The target is phosphopantetheine adenylyltransferase: MSKKAIYPGTFDPFTNGHLDVLERALNIFEHVDVVLAENSQKQTLFSVEERFDMVREVVRDLPNVSVDVLREGLLADYARQAGASAIVRGVRQVKDFEYEFQMSLLNRHLYPEVTTVFLMPNVKYTYVASTIIREVSMLGGDVSKFVHPYVLDQLSRKRAERRAH

The starting design is a 90-residue minibinder: MKRVVITIRRFAGEPYPLVMIFDEDDPDNRLLAVVAVNNAAGLAERIRAARSERDLFDVLLEANQEPGSADDDDGDGDRTIATIRLEFAR

Folding the sequences together gives this model.
């Protein structure tokens, strides 16, 4: 049995809630491949290159973690080609679960060799989505409790860039 | 030590049983994880035998990939197939 999982997400930016899910996945799987999804239909605060750099920096000292970008194609195909047995999805609230579960059933129908594992983050991270971190940070609010210091610096630089024009 | 309650449930109209893992150490028994499985036959005993969280998820992934059981009755309502309590060393 493969002991590798894929942990996909937009990660705009990567948060302490995302890190919590990743660390829990590392208790389950020998290796976790963090995969940045490049979704051309979503507006992101950070480019995929900026997001990749932030994730890589945050996880640099974690053993058995790799970071990659999925630019096109189905996640299930990527997972199969990478030899993963599971896709890990972080689910912050029960209301988000139904959508994620329906997507997992579709993926199972199309590509039955991978299993989706849903992990709920620690309750202290449940209320702090990347969307809220982006909004509060761009308004000058202090989000230091919710992100790695490197990510915090990148948020500050992005805010300065936006204010400069 | 991490203590969990694990339920195997089939929901009316849903094609697969769900294995749901709850944090027994949390006052609200917070949901920790969900995995859909295909084969629920004998699954409770395999879960009871797990020696670690990693072993537990190996069992769940296997049950997901195995063919479904004829004993898996799809009655009129939601049904709890099993409830298991486990304690893992951290």
């Amino acid at each position: 049995m493969s002991k590798k999982a894929i942990y996909p997400g937009t990660f705009d930016p990567f948060t302490n809630g995302h890190l919590d899910v990743l660390e829990r996945a590392l208790n389950i799987f020998e290796h976790v491949d963090v995969v940045l999804a490049e979704n051309s239909q979503k507006q992101t605060l950070f480019s995929v290159e900026e997001r990749f750099d932030m994730v890589r920096e945050v996880v640099r000292d974690l053993p058995n973690v790799s970071v990659d970008v999925l630019r096109e194609g189905l996640l299930a195909d990527y997972a199969r080609q990478a030899g993963a047995s599971a896709i890990v999805r972080g689910v912050r609230q029960v209301k988000d679960f139904e959508y994620e579960f329906q997507m997992s059933l579709l993926n199972r129908h199309l590509y039955p060799e991978v299993t989706t594992v849903f992990l709920m983050p620690n309750v202290k991270y449940t209320y702090v989505a990347s969307t809220i971190i982006r909004e509060v940070s761009m308004l000058g609010g202090d989000v230091s409790k919710f992100v790695h210091p490197y990510v915090l610096d990148q948020l500050s630089r992005k805010r300065a860039e936006r204010r400069a024009h | 030590m991490k203590r969990v309650v694990i339920t195997i449930r089939r929901f009316a109209g849903e094609p697969y049983p769900l294995v749901m893992i709850f944090d027994e150490d949390d006052p609200d028994n917070r949901l920790l994880a969900v995995v859909a499985v295909n084969n629920a036959a004998g699954l409770a005993e395999r879960i009871r035998a797990a020696r670690s969280e990693r072993d537990l998820f190996d069992v769940l992934l296997e049950a997901n990939q195995e063919p479904g059981s004829a004993d898996d009755d799809d009655g009129d309502g939601d049904r709890t197939i099993a409830t298991i309590r486990l304690e893992f060393a951290r």

The site centres on a target strand running from T115 to M120. The binder's third strand pairs with it, through backbone hydrogen bonds from L32 and V34 to target M120 and F118. The binder's second helix covers target I28, T115 and V117, while its second strand and the preceding loop meet target F101, L105 and R108.

All structures and binding effects here are computed predictions, not measurements. Each trial makes swaps in the baseline, meaning the best design so far.

Trial 1 swaps P to F at position 15 and R to I at position 54. Against the baseline, predicted binding is worse. In the second helix, R54 hydrogen-bonds to the backbone of target I28, whereas isoleucine, with no side-chain donor, only grazes that region. Loop position 15 also loses its faint contact with target L105. The missing hydrogen bond is a plausible cause, though the swaps are not separated.

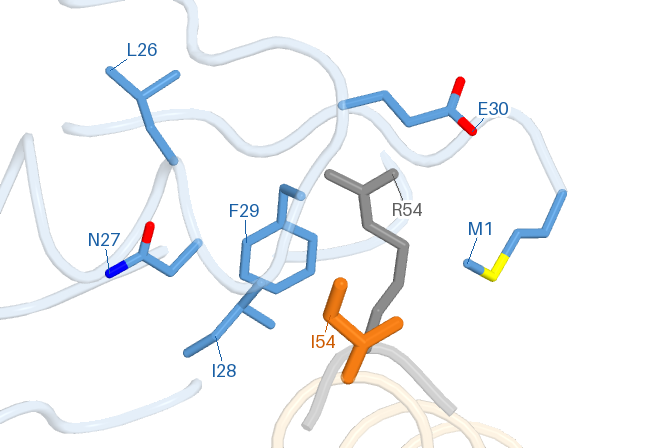
R to I at position 54, with the old side chain gray, the new one orange, and target residues including N27 and I28 blue. Each close-up shows one of several predicted models, with close polar atoms joined by dashes; the text goes by what most predictions agree on, which may be fewer bonds.

Trial 2 swaps Y to Q at position 16 and N to D at position 64. As far as predicted binding goes, the pair is beneficial. Loop residue 16 gives up most of its packing against target L105 and R108. Helix residue 64 keeps its hydrogen bond to target T115 and, now negative, forms a salt bridge with R108, which may outweigh the lost packing. Both swaps enter the baseline.

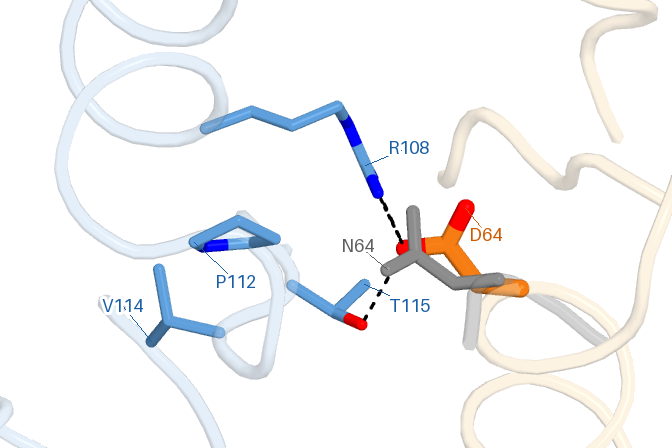
N to D at position 64, beside target R108 and T115.

Trial 3 swaps V to Q at position 34, I to V at position 47 and D to N at position 64. In the model, this set seems strongly unfavorable to binding. No reliable bound structure emerges, so we can reason only from the old contacts. Glutamine puts a polar group where valine meets target F97 and F118, and asparagine removes the charge facing target R108. Position 47, in the first helix, has no stable contact to lose.

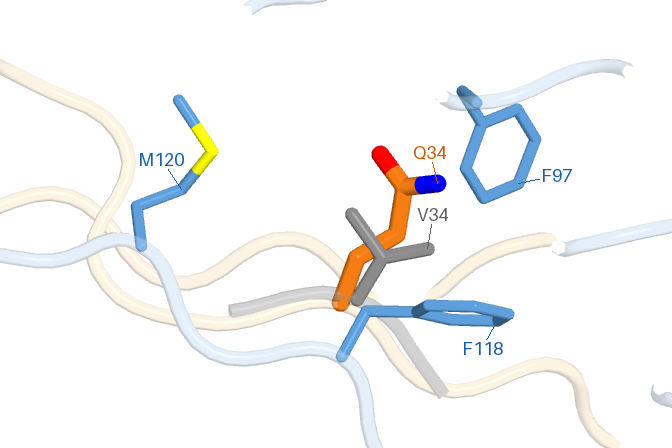
V to Q at position 34, with target F97, F118 and M120.

Trial 4 swaps E to F at position 53 and F to W at position 57. The prediction flags a possible large loss of affinity. Both helix positions lie against target I28 in the baseline. Tryptophan still reaches target I28 and V117, but F53 makes only glancing contact, and binder L32 and V35 lose their contacts with target R24 and V117. The bulkier rings may disturb how helix and strand sit together.

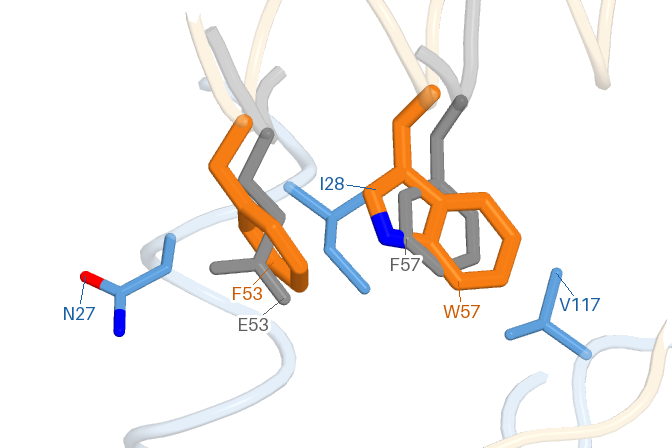
E to F at position 53 and F to W at position 57, near target N27, I28 and V117.

Trial 5 swaps D to Y at position 58 and D to S at position 64. The computed result is far worse than the baseline. Tyrosine rests against target K3, which D58 only brushes. Serine preserves the hydrogen bond to target T115 and has a backbone hydrogen bond with R108, but it cannot form the salt bridge. That loss is a reasonable suspect, although packing against target F97 and I28 also diminishes elsewhere.

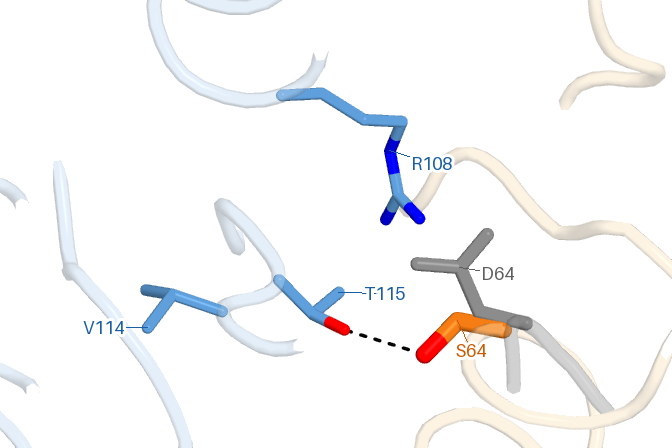
D to S at position 64, with target R108, V114 and T115.

Trial 6 swaps Q to Y at position 16 and E to L at position 53. For predicted binding, the pair is neutral, and the baseline stays. Tyrosine recovers its packing against target L105 and R108, and leucine covers I28 as glutamate does, while binder L32 and R54 lose hydrogen bonds. Since restoring tyrosine has no evident cost here, D64 becomes the likelier source of the gain in trial 2.

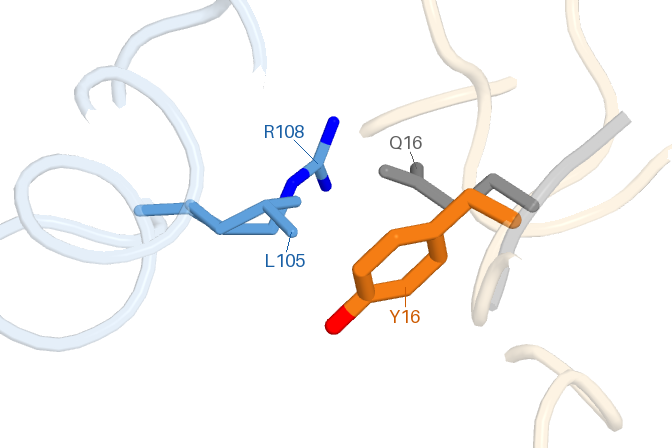
Q to Y at position 16, beside target L105 and R108.

Trial 7 swaps R to Q at position 30 and F to L at position 57. Placed in the baseline, these appear highly unfavorable to modelled binding. Loop residue 30 keeps its hydrogen bond to the backbone of target P121 but leaves V123. Leucine touches target I28 and F29 and no longer reaches V117. Phenylalanine may therefore matter because it spans the gap between the target's helix and strand.

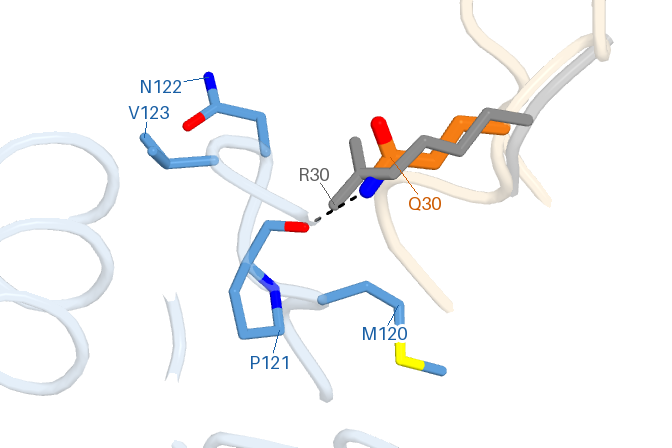
R to Q at position 30, with target P121, N122 and V123.

Trial 8 swaps Q to H at position 16 and R to E at position 30. The prediction suggests little change in affinity, and neither is kept. Histidine lies against target R108. Glutamate removes a positive charge near target R24 and contacts N122 and V123, but forfeits the hydrogen bond to P121. Relief of repulsion and loss of that bond may roughly cancel.

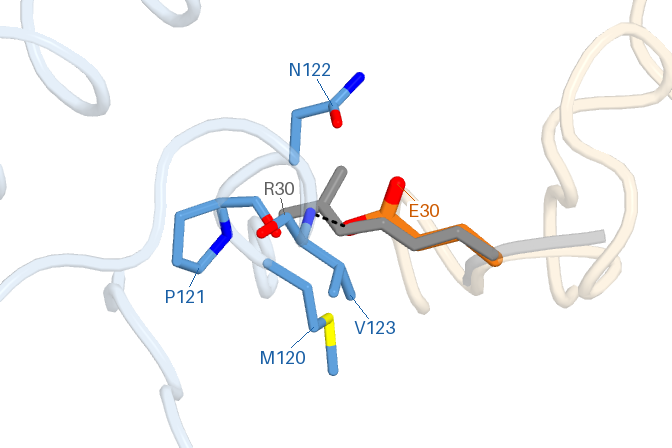
R to E at position 30, alongside target M120 through V123.

Trial 9 swaps V to I at position 35 and T to D at position 83. Predicted binding is equivalent to the baseline, which stands. The longer strand residue reaches target T115 as well as V117, but binder L61 loses its own contact with T115, so the packing looks merely redistributed. Position 83, in the fourth strand, has no lasting contact with the target in either form.

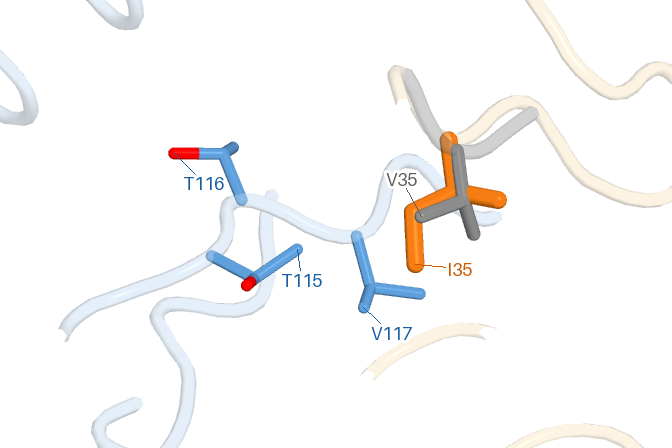
V to I at position 35, with target T115, T116 and V117.

Trial 10 swaps E to M at position 53, F to H at position 57 and D to K at position 64. Where binding is concerned, the set is predicted to be severely detrimental. The variant cannot be placed on the target with confidence. Judging from the baseline, lysine would bring a positive charge up to target R108, and histidine would put a more polar ring against I28 and V117. Either could hurt, and methionine's effect beside I28 is unknown.

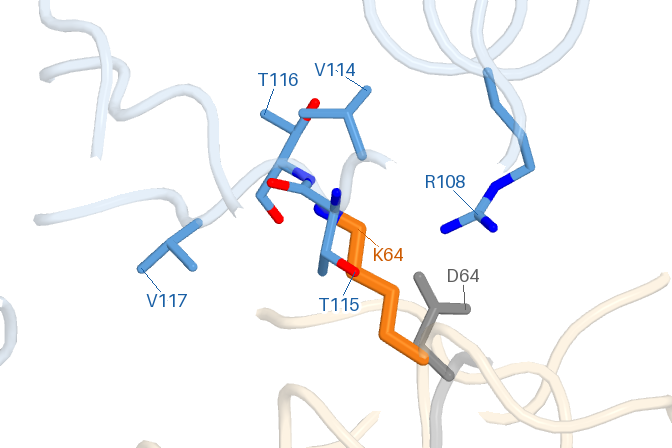
D to K at position 64, laid onto the baseline's pose near target R108 and T115.

Trial 11 swaps L to M at position 32 and D to N at position 58. These seem inconsequential for modelled binding and are not carried forward. Residue 32 hydrogen-bonds to target R24 and M120 through its backbone, which probably explains why methionine serves equally well. Asparagine makes fuller contact with target K3, while binder L18 slips away from target F97.

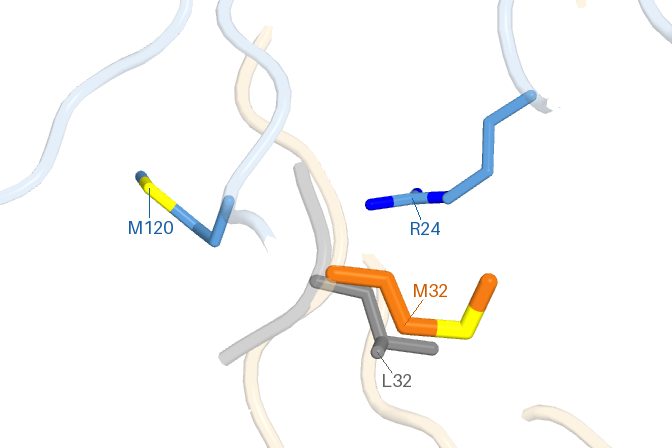
L to M at position 32, with target R24 and M120.

Trial 12 swaps A to M at position 33 and R to N at position 54. The model warns of a possible steep drop in affinity, and it yields no dependable complex. In the baseline, A33 sits in the paired strand, just touching target F118 to M120, where methionine might crowd. Asparagine may also be too short to replace arginine's hydrogen bonds to the backbone of target L26 and I28.

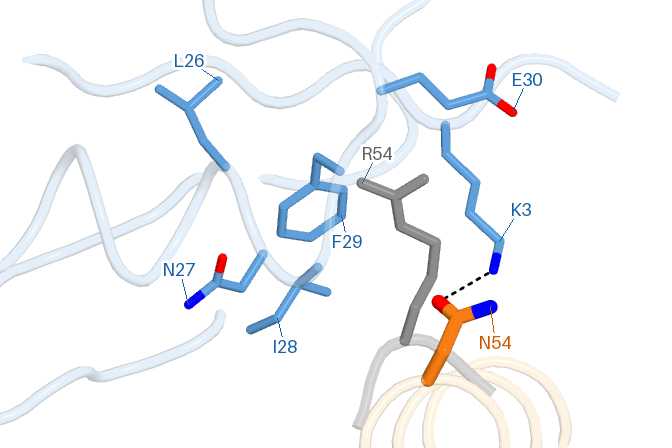
R to N at position 54, near target L26, I28 and F29.

Trial 13 swaps Q to R at position 16, V to I at position 34 and D to E at position 55. Compared with the baseline, computed binding is better. Isoleucine keeps the strand pairing and the contacts with target F97 and F118, and its extra carbon may fill that hydrophobic patch more fully. Arginine lies against target R108 despite their shared charge, and helix residue 55 stays out of steady contact. No swap can be credited alone, and all three join the baseline.

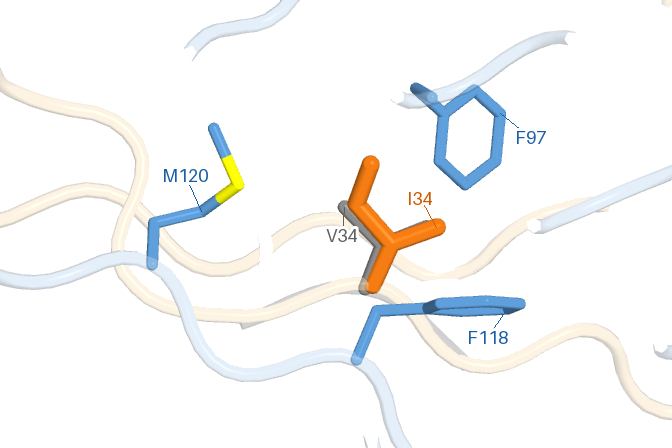
V to I at position 34, beside target F97, F118 and M120.

Trial 14 swaps A to T at position 33, F to W at position 57 and Q to F at position 65. For binding, the expected effect is strongly detrimental. With no trustworthy bound structure, the cause is uncertain. Phenylalanine cannot replace glutamine's hydrogen bonds to the backbone of target P112 and E113. Tryptophan again accompanies a large loss, as in trial 4, and threonine adds bulk to the paired strand.

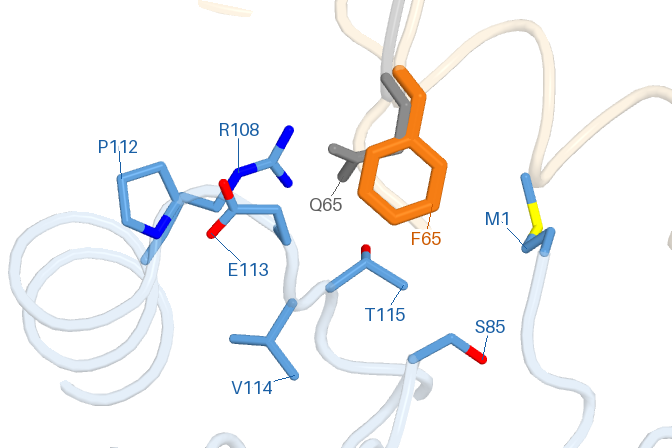
Q to F at position 65, with target P112, E113 and T115.

Trial 15 swaps L to D at position 32, A to V at position 33 and F to V at position 57. In the model, the combination looks very unfavorable to binding. Aspartate gains a salt bridge with target R24, and V33 settles against target L119. However, V57 holds only I28 and loses V117, echoing the leucine of trial 7. The new contacts apparently fail to compensate, or carry costs of their own.

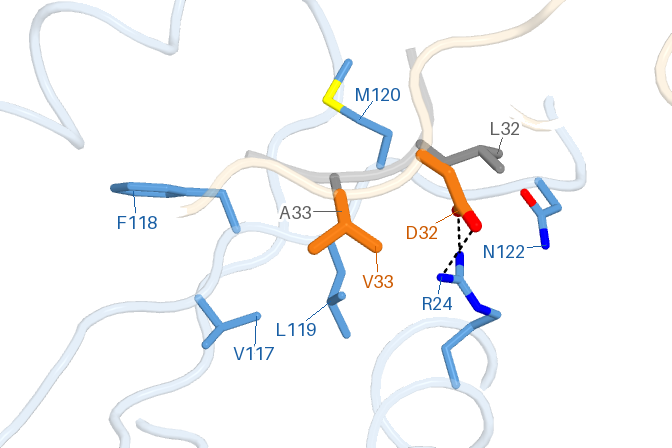
L to D at position 32 and A to V at position 33, near target R24, L119 and M120.

Trial 16 swaps E to I at position 14 and A to K at position 41. The prediction flags a possible gain in affinity. Loop residue 14 contacts target F101 before and after, but a hydrophobic side chain plausibly suits that ring better than a carboxylate does. Binder P15 now meets F101 too, as L18 leaves it. Loop position 41 has no stable target contact, though an indirect contribution remains possible. Both swaps enter the baseline.

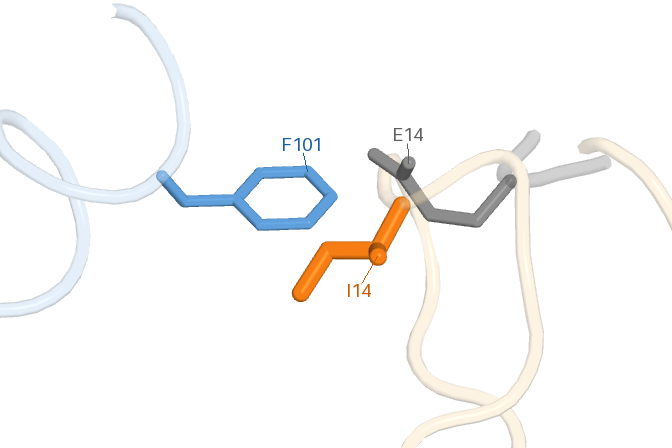
E to I at position 14, beside target F101.

Trial 17 swaps V to L at position 35, D to Q at position 64 and Q to H at position 65. Predicted binding is far worse than the baseline's. The complex is too uncertain to supply new contacts. Glutamine removes the charge that pairs with target R108, histidine may miss the backbone of P112 and E113, and leucine changes the shape presented to V117.

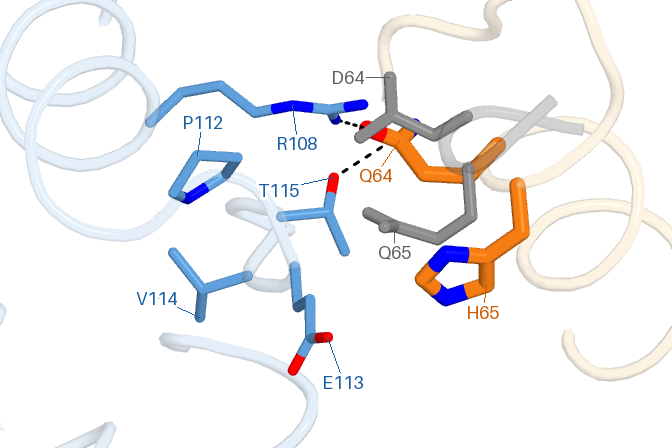
D to Q at position 64 and Q to H at position 65, with target R108, P112, E113 and T115.

The best design overall is the baseline left by trial 16: MKRVVITIRRFAGIPRPLVMIFDEDDPDNRLLAIVAVNNAKGLAERIRAARSERELFDVLLEADQEPGSADDDDGDGDRTIATIRLEFAR

It differs from the start by I14, R16, I34, K41, E55 and D64. Its predicted binding is far better, and its interface is modelled with confidence.

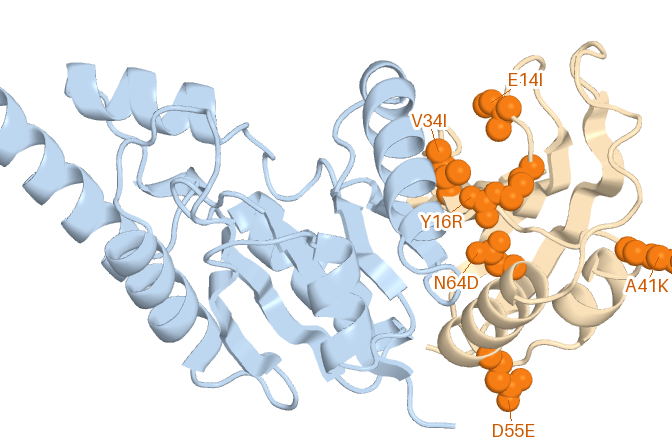
The whole final complex, with the target pale blue, the binder pale orange, and side chains that differ from the start as orange spheres.

The predictions favor a binder that pairs its strand with target F118 and M120 through the backbone of positions 34 and 32, then surrounds that pairing with hydrophobic side chains. Isoleucine suits position 34 against target F97 and F118, valine or isoleucine suits 35 against V117, and leucine or methionine serves at 32. In the nearby loop, isoleucine at 14 appears to suit target F101, while position 16 tolerates varied chemistry.

Along the binder's second helix, the predictions favor phenylalanine at 57 to span target I28 and V117, and aspartate at 64 to engage R108 and T115. They also favor long hydrogen-bond donors that reach the target's backbone, namely arginine at 54 and glutamine at 65.

The changes to avoid are resizing F57, removing or reversing the charge of D64, replacing R54 or Q65, making position 34 polar, and enlarging A33. Each accompanies a predicted loss whenever it is tried, but always alongside other swaps, so these preferences remain inferences.